The target was an N-acetylmuramoyl-L-alanine amidase from Syntrophomonadaceae.

Target sequence: MNQELNCKIEWKGTANFSAGRRGRKPIAIVNHITAGLLPGALSWLQNPASRVSTHFLISRQGQIFQLVKEEDTAWANGIVNQPNWVLYDGSNPNFYTLSIEHEALAGDSLSEEQYQASLCLHRLLVSRFNIAVDEEHIIGHYRIDSINRSNCPGSRFPWKRLFSDLKGEKEETGEMPEKWKTELMKEAKKLGLITDQHKPDDPAPKWFVLAVALNLLKQKNK

Starting minibinder: MKEKTPTQKKFLEFQKSFNELFKSIYDELSSENGGMSEEEARAYYSVKDFLEFRMLGIENLLFYE

All structures and binding outcomes here were predicted by computation, and none was measured.

## Candidate 1

The predicted change in binding for N19W+R42K+E59I+N60Q was a large decrease. No reliable pose emerged. In the starting design, which remained the current lead, Asn19 in helix 1 hydrogen-bonded to target Asn148. In helix 2, Arg42 and Glu59 formed salt bridges with target Asp108 and Arg149, respectively, and Asn60 bonded to the backbone of target Arg51.

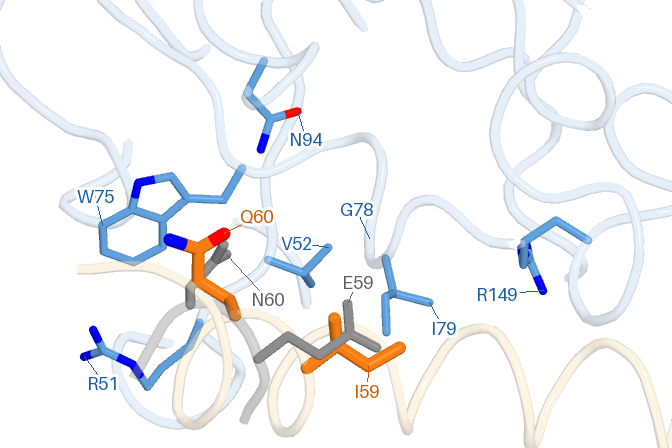
E59I and N60Q near target Arg51, Ile79 and Arg149, with old side chains gray, new ones orange and target residues blue. These views use one predicted model apiece and draw its polar contacts as dashes; the discussion ignores those that don't recur across predictions.

## Candidate 2

As a result of N19H+R42M+E52M+E59Q, predicted affinity fell. The pose was again uncertain. Glu52 in helix 2 had rested against target Asn148 and made a backbone hydrogen bond to Arg149. Removing both glutamates near that arginine may have weakened electrostatic attraction.

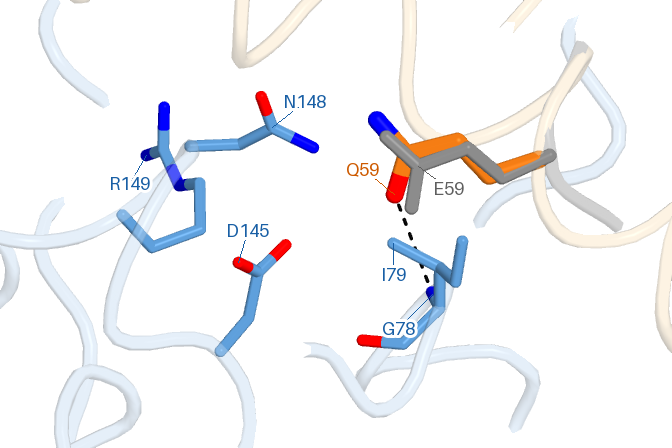
E59Q beside target Ile79, Asp145 and Arg149.

## Candidate 3

The binder bearing G34A+R42F+L56R+F63W was predicted to stick less well than the current lead. Arg56, in helix 2, gained a salt bridge to target Glu101 but put positive charge beside Arg149, where leucine had packed. Phe42 gave up the bridge to target Asp108, Trp63 kept the contact with target Ile79, and loop residue Ala34 made no lasting contact. The electrostatic costs plausibly outweighed the new bridge.

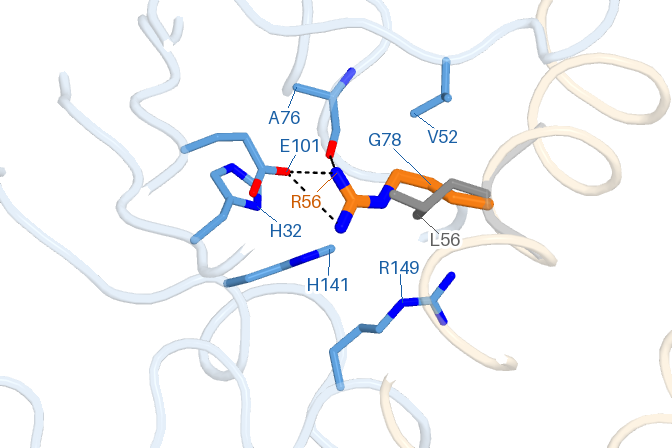
L56R among target Val52, Ala76, Glu101 and Arg149.

## Candidate 4

Bearing R42M+F50H+E52P+F63L, the binder was predicted to bind far less strongly. It could not be placed reliably. Phe50 had only grazed target Ala35, whereas Arg42, Glu52 and Phe63 had made firmer contacts. Proline lacks a backbone amide hydrogen and may have distorted helix 2.

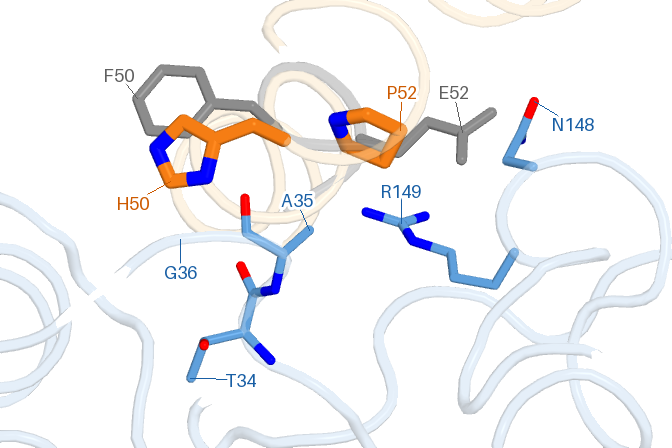
E52P and F50H near target Ala35, Asn148 and Arg149.

## Candidate 5

For F53K+L61D, the computed change in binding was an increase. Both swaps lay in helix 2. Phe53 had packed against target Trp44 and Leu45. Lys53 instead lay along Thr34, hydrogen-bonded to the Ile33 backbone and formed a salt bridge with Glu101. Asp61 retained leucine's contact with target Arg51 and added a salt bridge to it. Either charge pairing could have helped, and this candidate became the current lead.

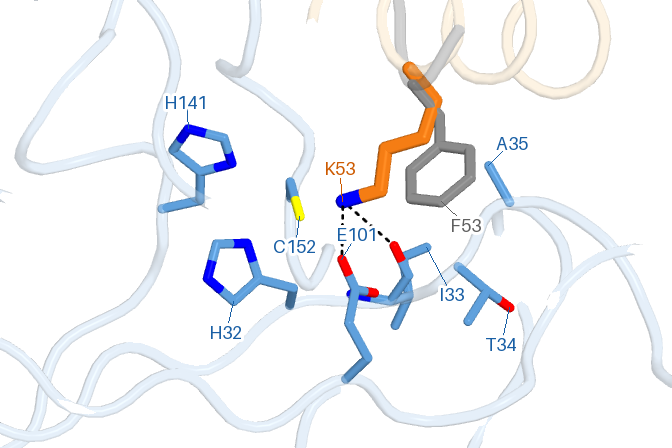
F53K beside target Ile33, Thr34 and Glu101.

## Candidate 6

With D49A+L56I+E65Y, predicted affinity rose. In the C-terminal loop, Glu65 had bonded to target Ser18, Trp75 and Arg51. Tyr65 kept contact with Trp75 and hydrogen-bonded to Asn92 and Asn94, a setting suited to a ring with a polar tip. Ile56 stayed on target Val52 and touched Arg149 in place of Gly78.

The binder's Ala49 lost aspartate's hydrogen bond to target Asn151, and its Glu38 and Tyr45 also lost contacts. The gains apparently compensated, and all three swaps entered the current lead.

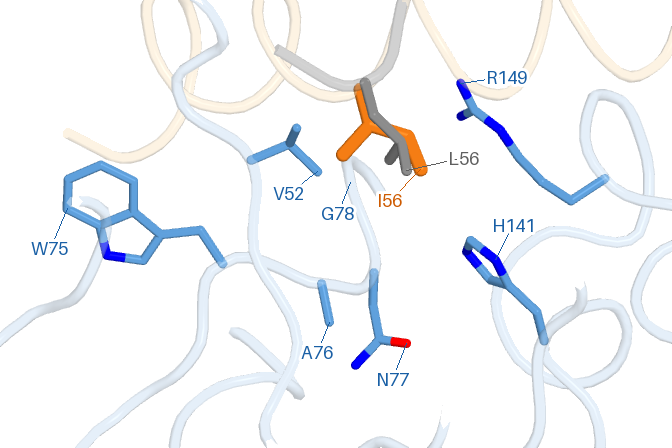
L56I near target Val52, Gly78 and Arg149.

## Candidate 7

The binder carrying F11M+Q15M+E38D+R42Y was expected to hold the target less well than the current lead. In helix 1, Met15 packed against target Ile79 and Asn148, bonding to the latter through its backbone, but the binder's Asn19 lost its bond to Asn148. Tyr42 surrendered the salt bridge to target Asp108, while Met11 and Asp38 made no persistent contact. The added packing seemingly did not repay the polar losses.

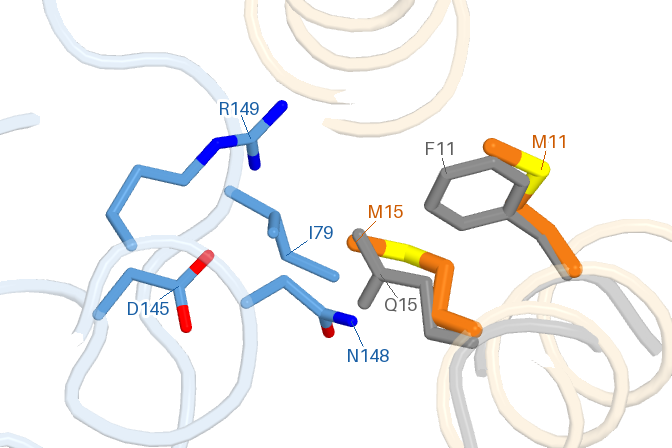
Q15M and F11M near target Ile79 and Asn148, with the old binder laid onto the new pose.

## Candidate 8

Bearing F50W+E59Q, the binder bound less strongly in the model. Trp50, like phenylalanine, merely brushed target Ala35. Gln59 preserved the packing and hydrogen bond with target Ile79 but lost the salt bridge to Arg149. The binder's Glu52 took over that pairing at the expense of its earlier contacts. The charge at position 59 therefore seemed useful despite nearby target Asp145, although the swap was not tested alone.

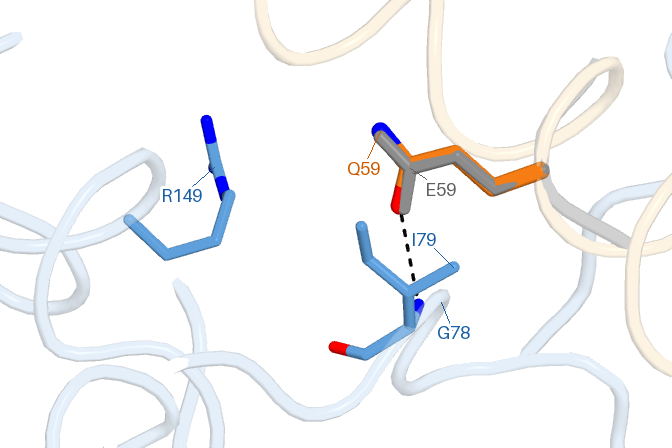
E59Q beside target Gly78, Ile79 and Arg149.

## Candidate 9

The modelled effect of Y45I+E52M+K53P+E59M was a large decrease in binding. No dependable pose was found. Tyr45 had been marginal, but the other swaps removed the lysine paired with target Glu101 and both glutamates near target Arg149. A proline within helix 2 may have compounded these losses.

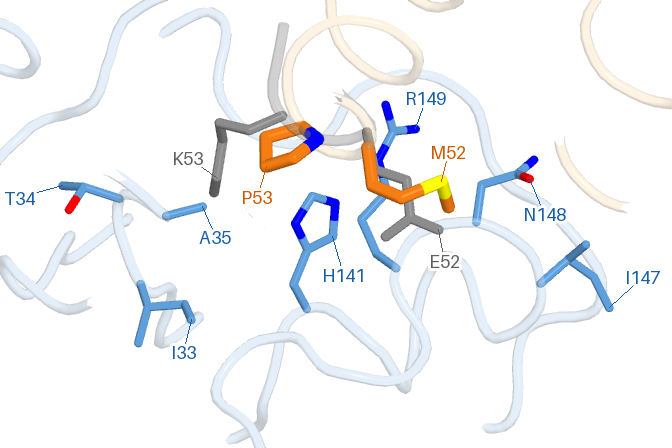
K53P and E52M near target Ile33, Thr34 and Arg149, with the variant laid onto the earlier design's pose.

## Candidate 10

Following M55R+Y64R, predicted affinity dropped sharply. In helix 2, Met55 had skimmed target Arg149, and Tyr64 had packed against target Ile79 and Asn92. The new arginines lay near target Arg149 and Arg51, respectively, suggesting charge repulsion. The binder's Tyr65 also lost its contacts with target Trp75, Asn92 and Asn94.

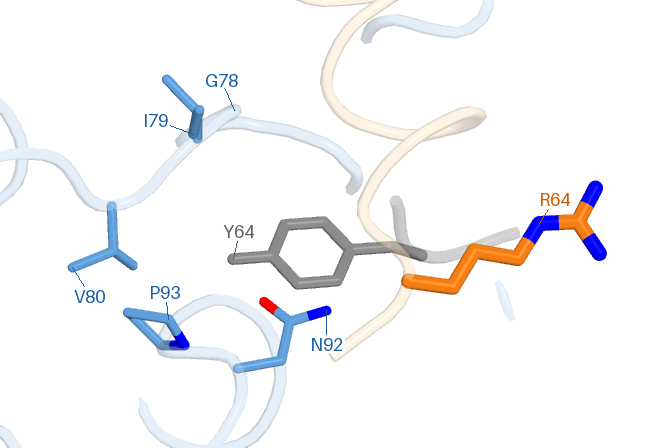
Y64R near target Gly78, Ile79 and Asn92.

## Candidate 11

The binder bearing E52D+K53Y+G57Q+Y64N was predicted to stick far less well than the current lead. Asp52 preserved glutamate's contacts, and Gln57 added packing against target Trp44 and Ser50. However, Tyr53 reduced the salt bridge with target Glu101 to a hydrogen bond, and Asn64 lost tyrosine's packing. The binder's Tyr65 shifted from target Trp75, Asn92 and Asn94 toward Ile79. The lost charge pair and rearranged C-terminus may both have contributed.

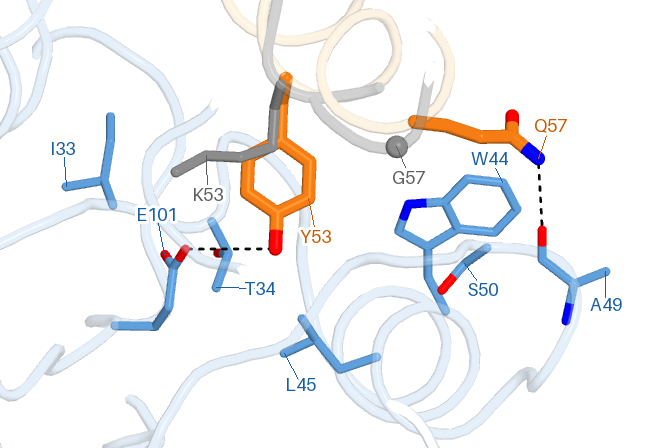
K53Y and G57Q near target Thr34, Trp44, Ser50 and Glu101.

## Candidate 12

Bearing F11R+N19A+Y64K+Y65H, the binder was computed to bind much more weakly. Its pose was unresolved. Ala19 could not supply a side-chain hydrogen bond to target Asn148, and both terminal tyrosines were gone. Arg11 and Lys64 also added positive charge, possibly unwelcome on this arginine-bearing surface.

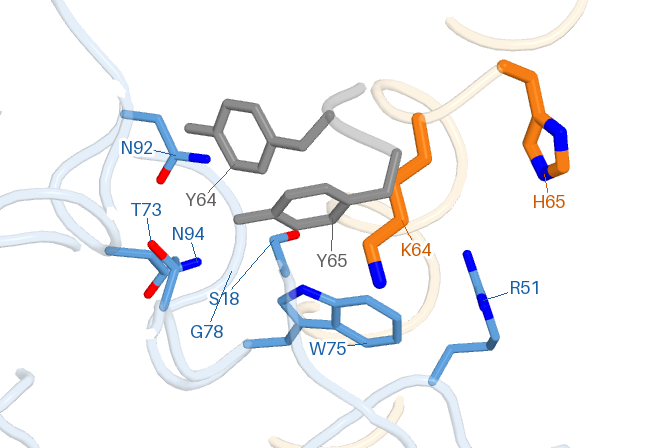
Y65H and Y64K near target Arg51, Trp75 and Asn92, with the variant laid onto the earlier design's pose.

## Candidate 13

For N60L+D61F+Y65N, predicted binding was essentially unchanged. Leu60 exchanged a hydrogen bond to the backbone of target Arg51 for packing against Trp75 and Gly78. Phe61 and Asn65 lost their predecessors' contacts. The new hydrophobic packing may have offset these losses, implying that neither Asp61 nor Tyr65 was indispensable. The current lead was retained.

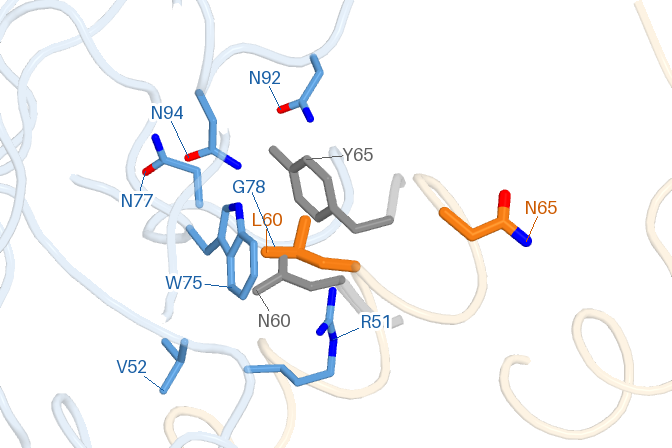
N60L and Y65N near target Arg51, Trp75 and Gly78.

## Candidate 14

As a result of Q15E+F50H, some predicted affinity was lost. Glu15 still touched target Asn148 but lacked glutamine's hydrogen bond and brought negative charge near Asp145. His50 gained a hydrogen bond to the backbone of target Ala35, which apparently did not make up the difference.

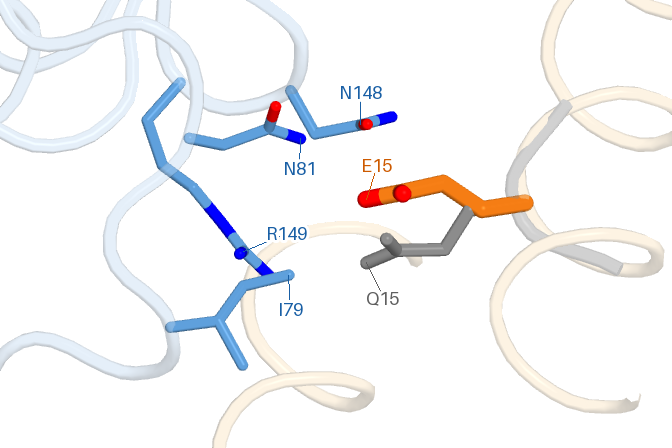
Q15E near target Ile79, Asn148 and Arg149.

## Candidate 15

The binder carrying M36L+Y44F+M55Q+D61L was predicted to stick better than the current lead. Leu36 in a loop and Phe44 in helix 2 stayed clear of the target, and Gln55, like methionine, only grazed target Arg149. Restoring Leu61 removed the salt bridge to target Arg51 but kept the packing, while the binder's Tyr65 gained a backbone hydrogen bond to that arginine. These contacts did not clearly explain the gain. The candidate became the current lead.

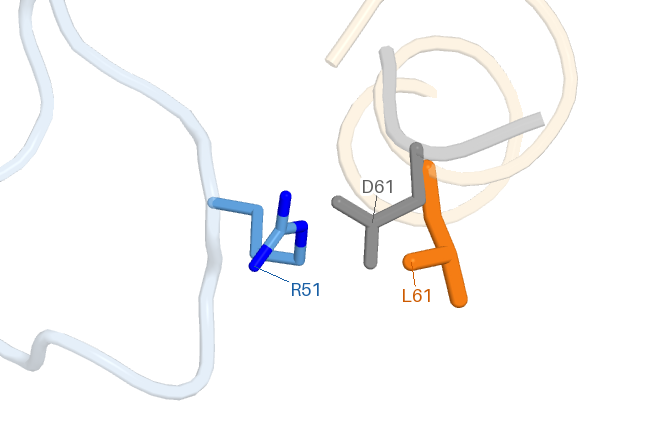
D61L beside target Arg51.

## Candidate 16

Bearing E52Y+E59V, the binder was expected to bind far less strongly. No trustworthy pose emerged. Both acidic side chains near target Arg149 were removed, and valine could not reproduce the hydrogen bond from Glu59 to the backbone of target Ile79. Either loss may have contributed, and the swaps were not kept.

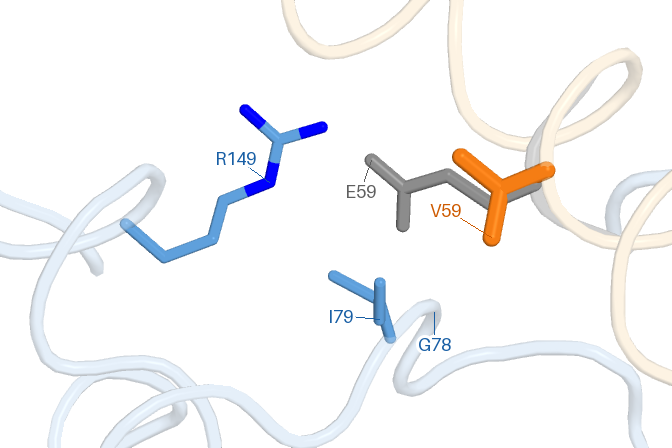
E59V near target Gly78, Ile79 and Arg149.

## Final design and target preferences

Candidate 15 was the best design overall, with a confidently modelled interface and far stronger predicted binding than the start. It retained M36L+Y44F+D49A+F53K+M55Q+L56I+E65Y.

Final sequence: MKEKTPTQKKFLEFQKSFNELFKSIYDELSSENGGLSEEEARAFYSVKAFLEKRQIGIENLLFYY

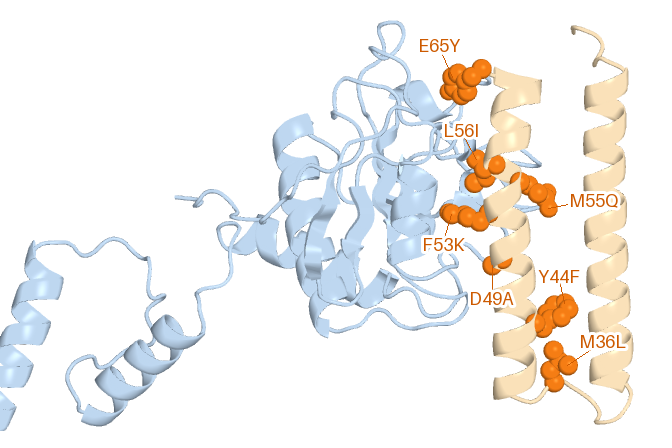
The final complex, with the target pale blue, the binder pale orange and side chains that differ from the start shown as orange spheres.

Because swaps were always combined, preferences at individual positions remained inferences. The predictions favored an interface carried mainly by helix 2, with Lys53 reaching target Glu101 and with Glu52 and Glu59 near target Arg149. Every candidate replacing one of these three fared worse. So did those replacing Arg42, although its salt bridge was not among the final contacts.

Elsewhere, the predictions favored neutral amides at binder positions 15 and 19 for target Asn148, an aliphatic side chain at 56 for Val52, and aromatic rings at 63 and 64 for Ile79. The binder's Arg54 packed against target Trp44. Positions 60, 61 and 65 appeared more tolerant, and 61 needed no negative charge.

The predictions disfavored proline within helix 2, an acid at position 15 near target Asp145, and positive charge at 55, 56 or 64, close to target Arg149 or Arg51.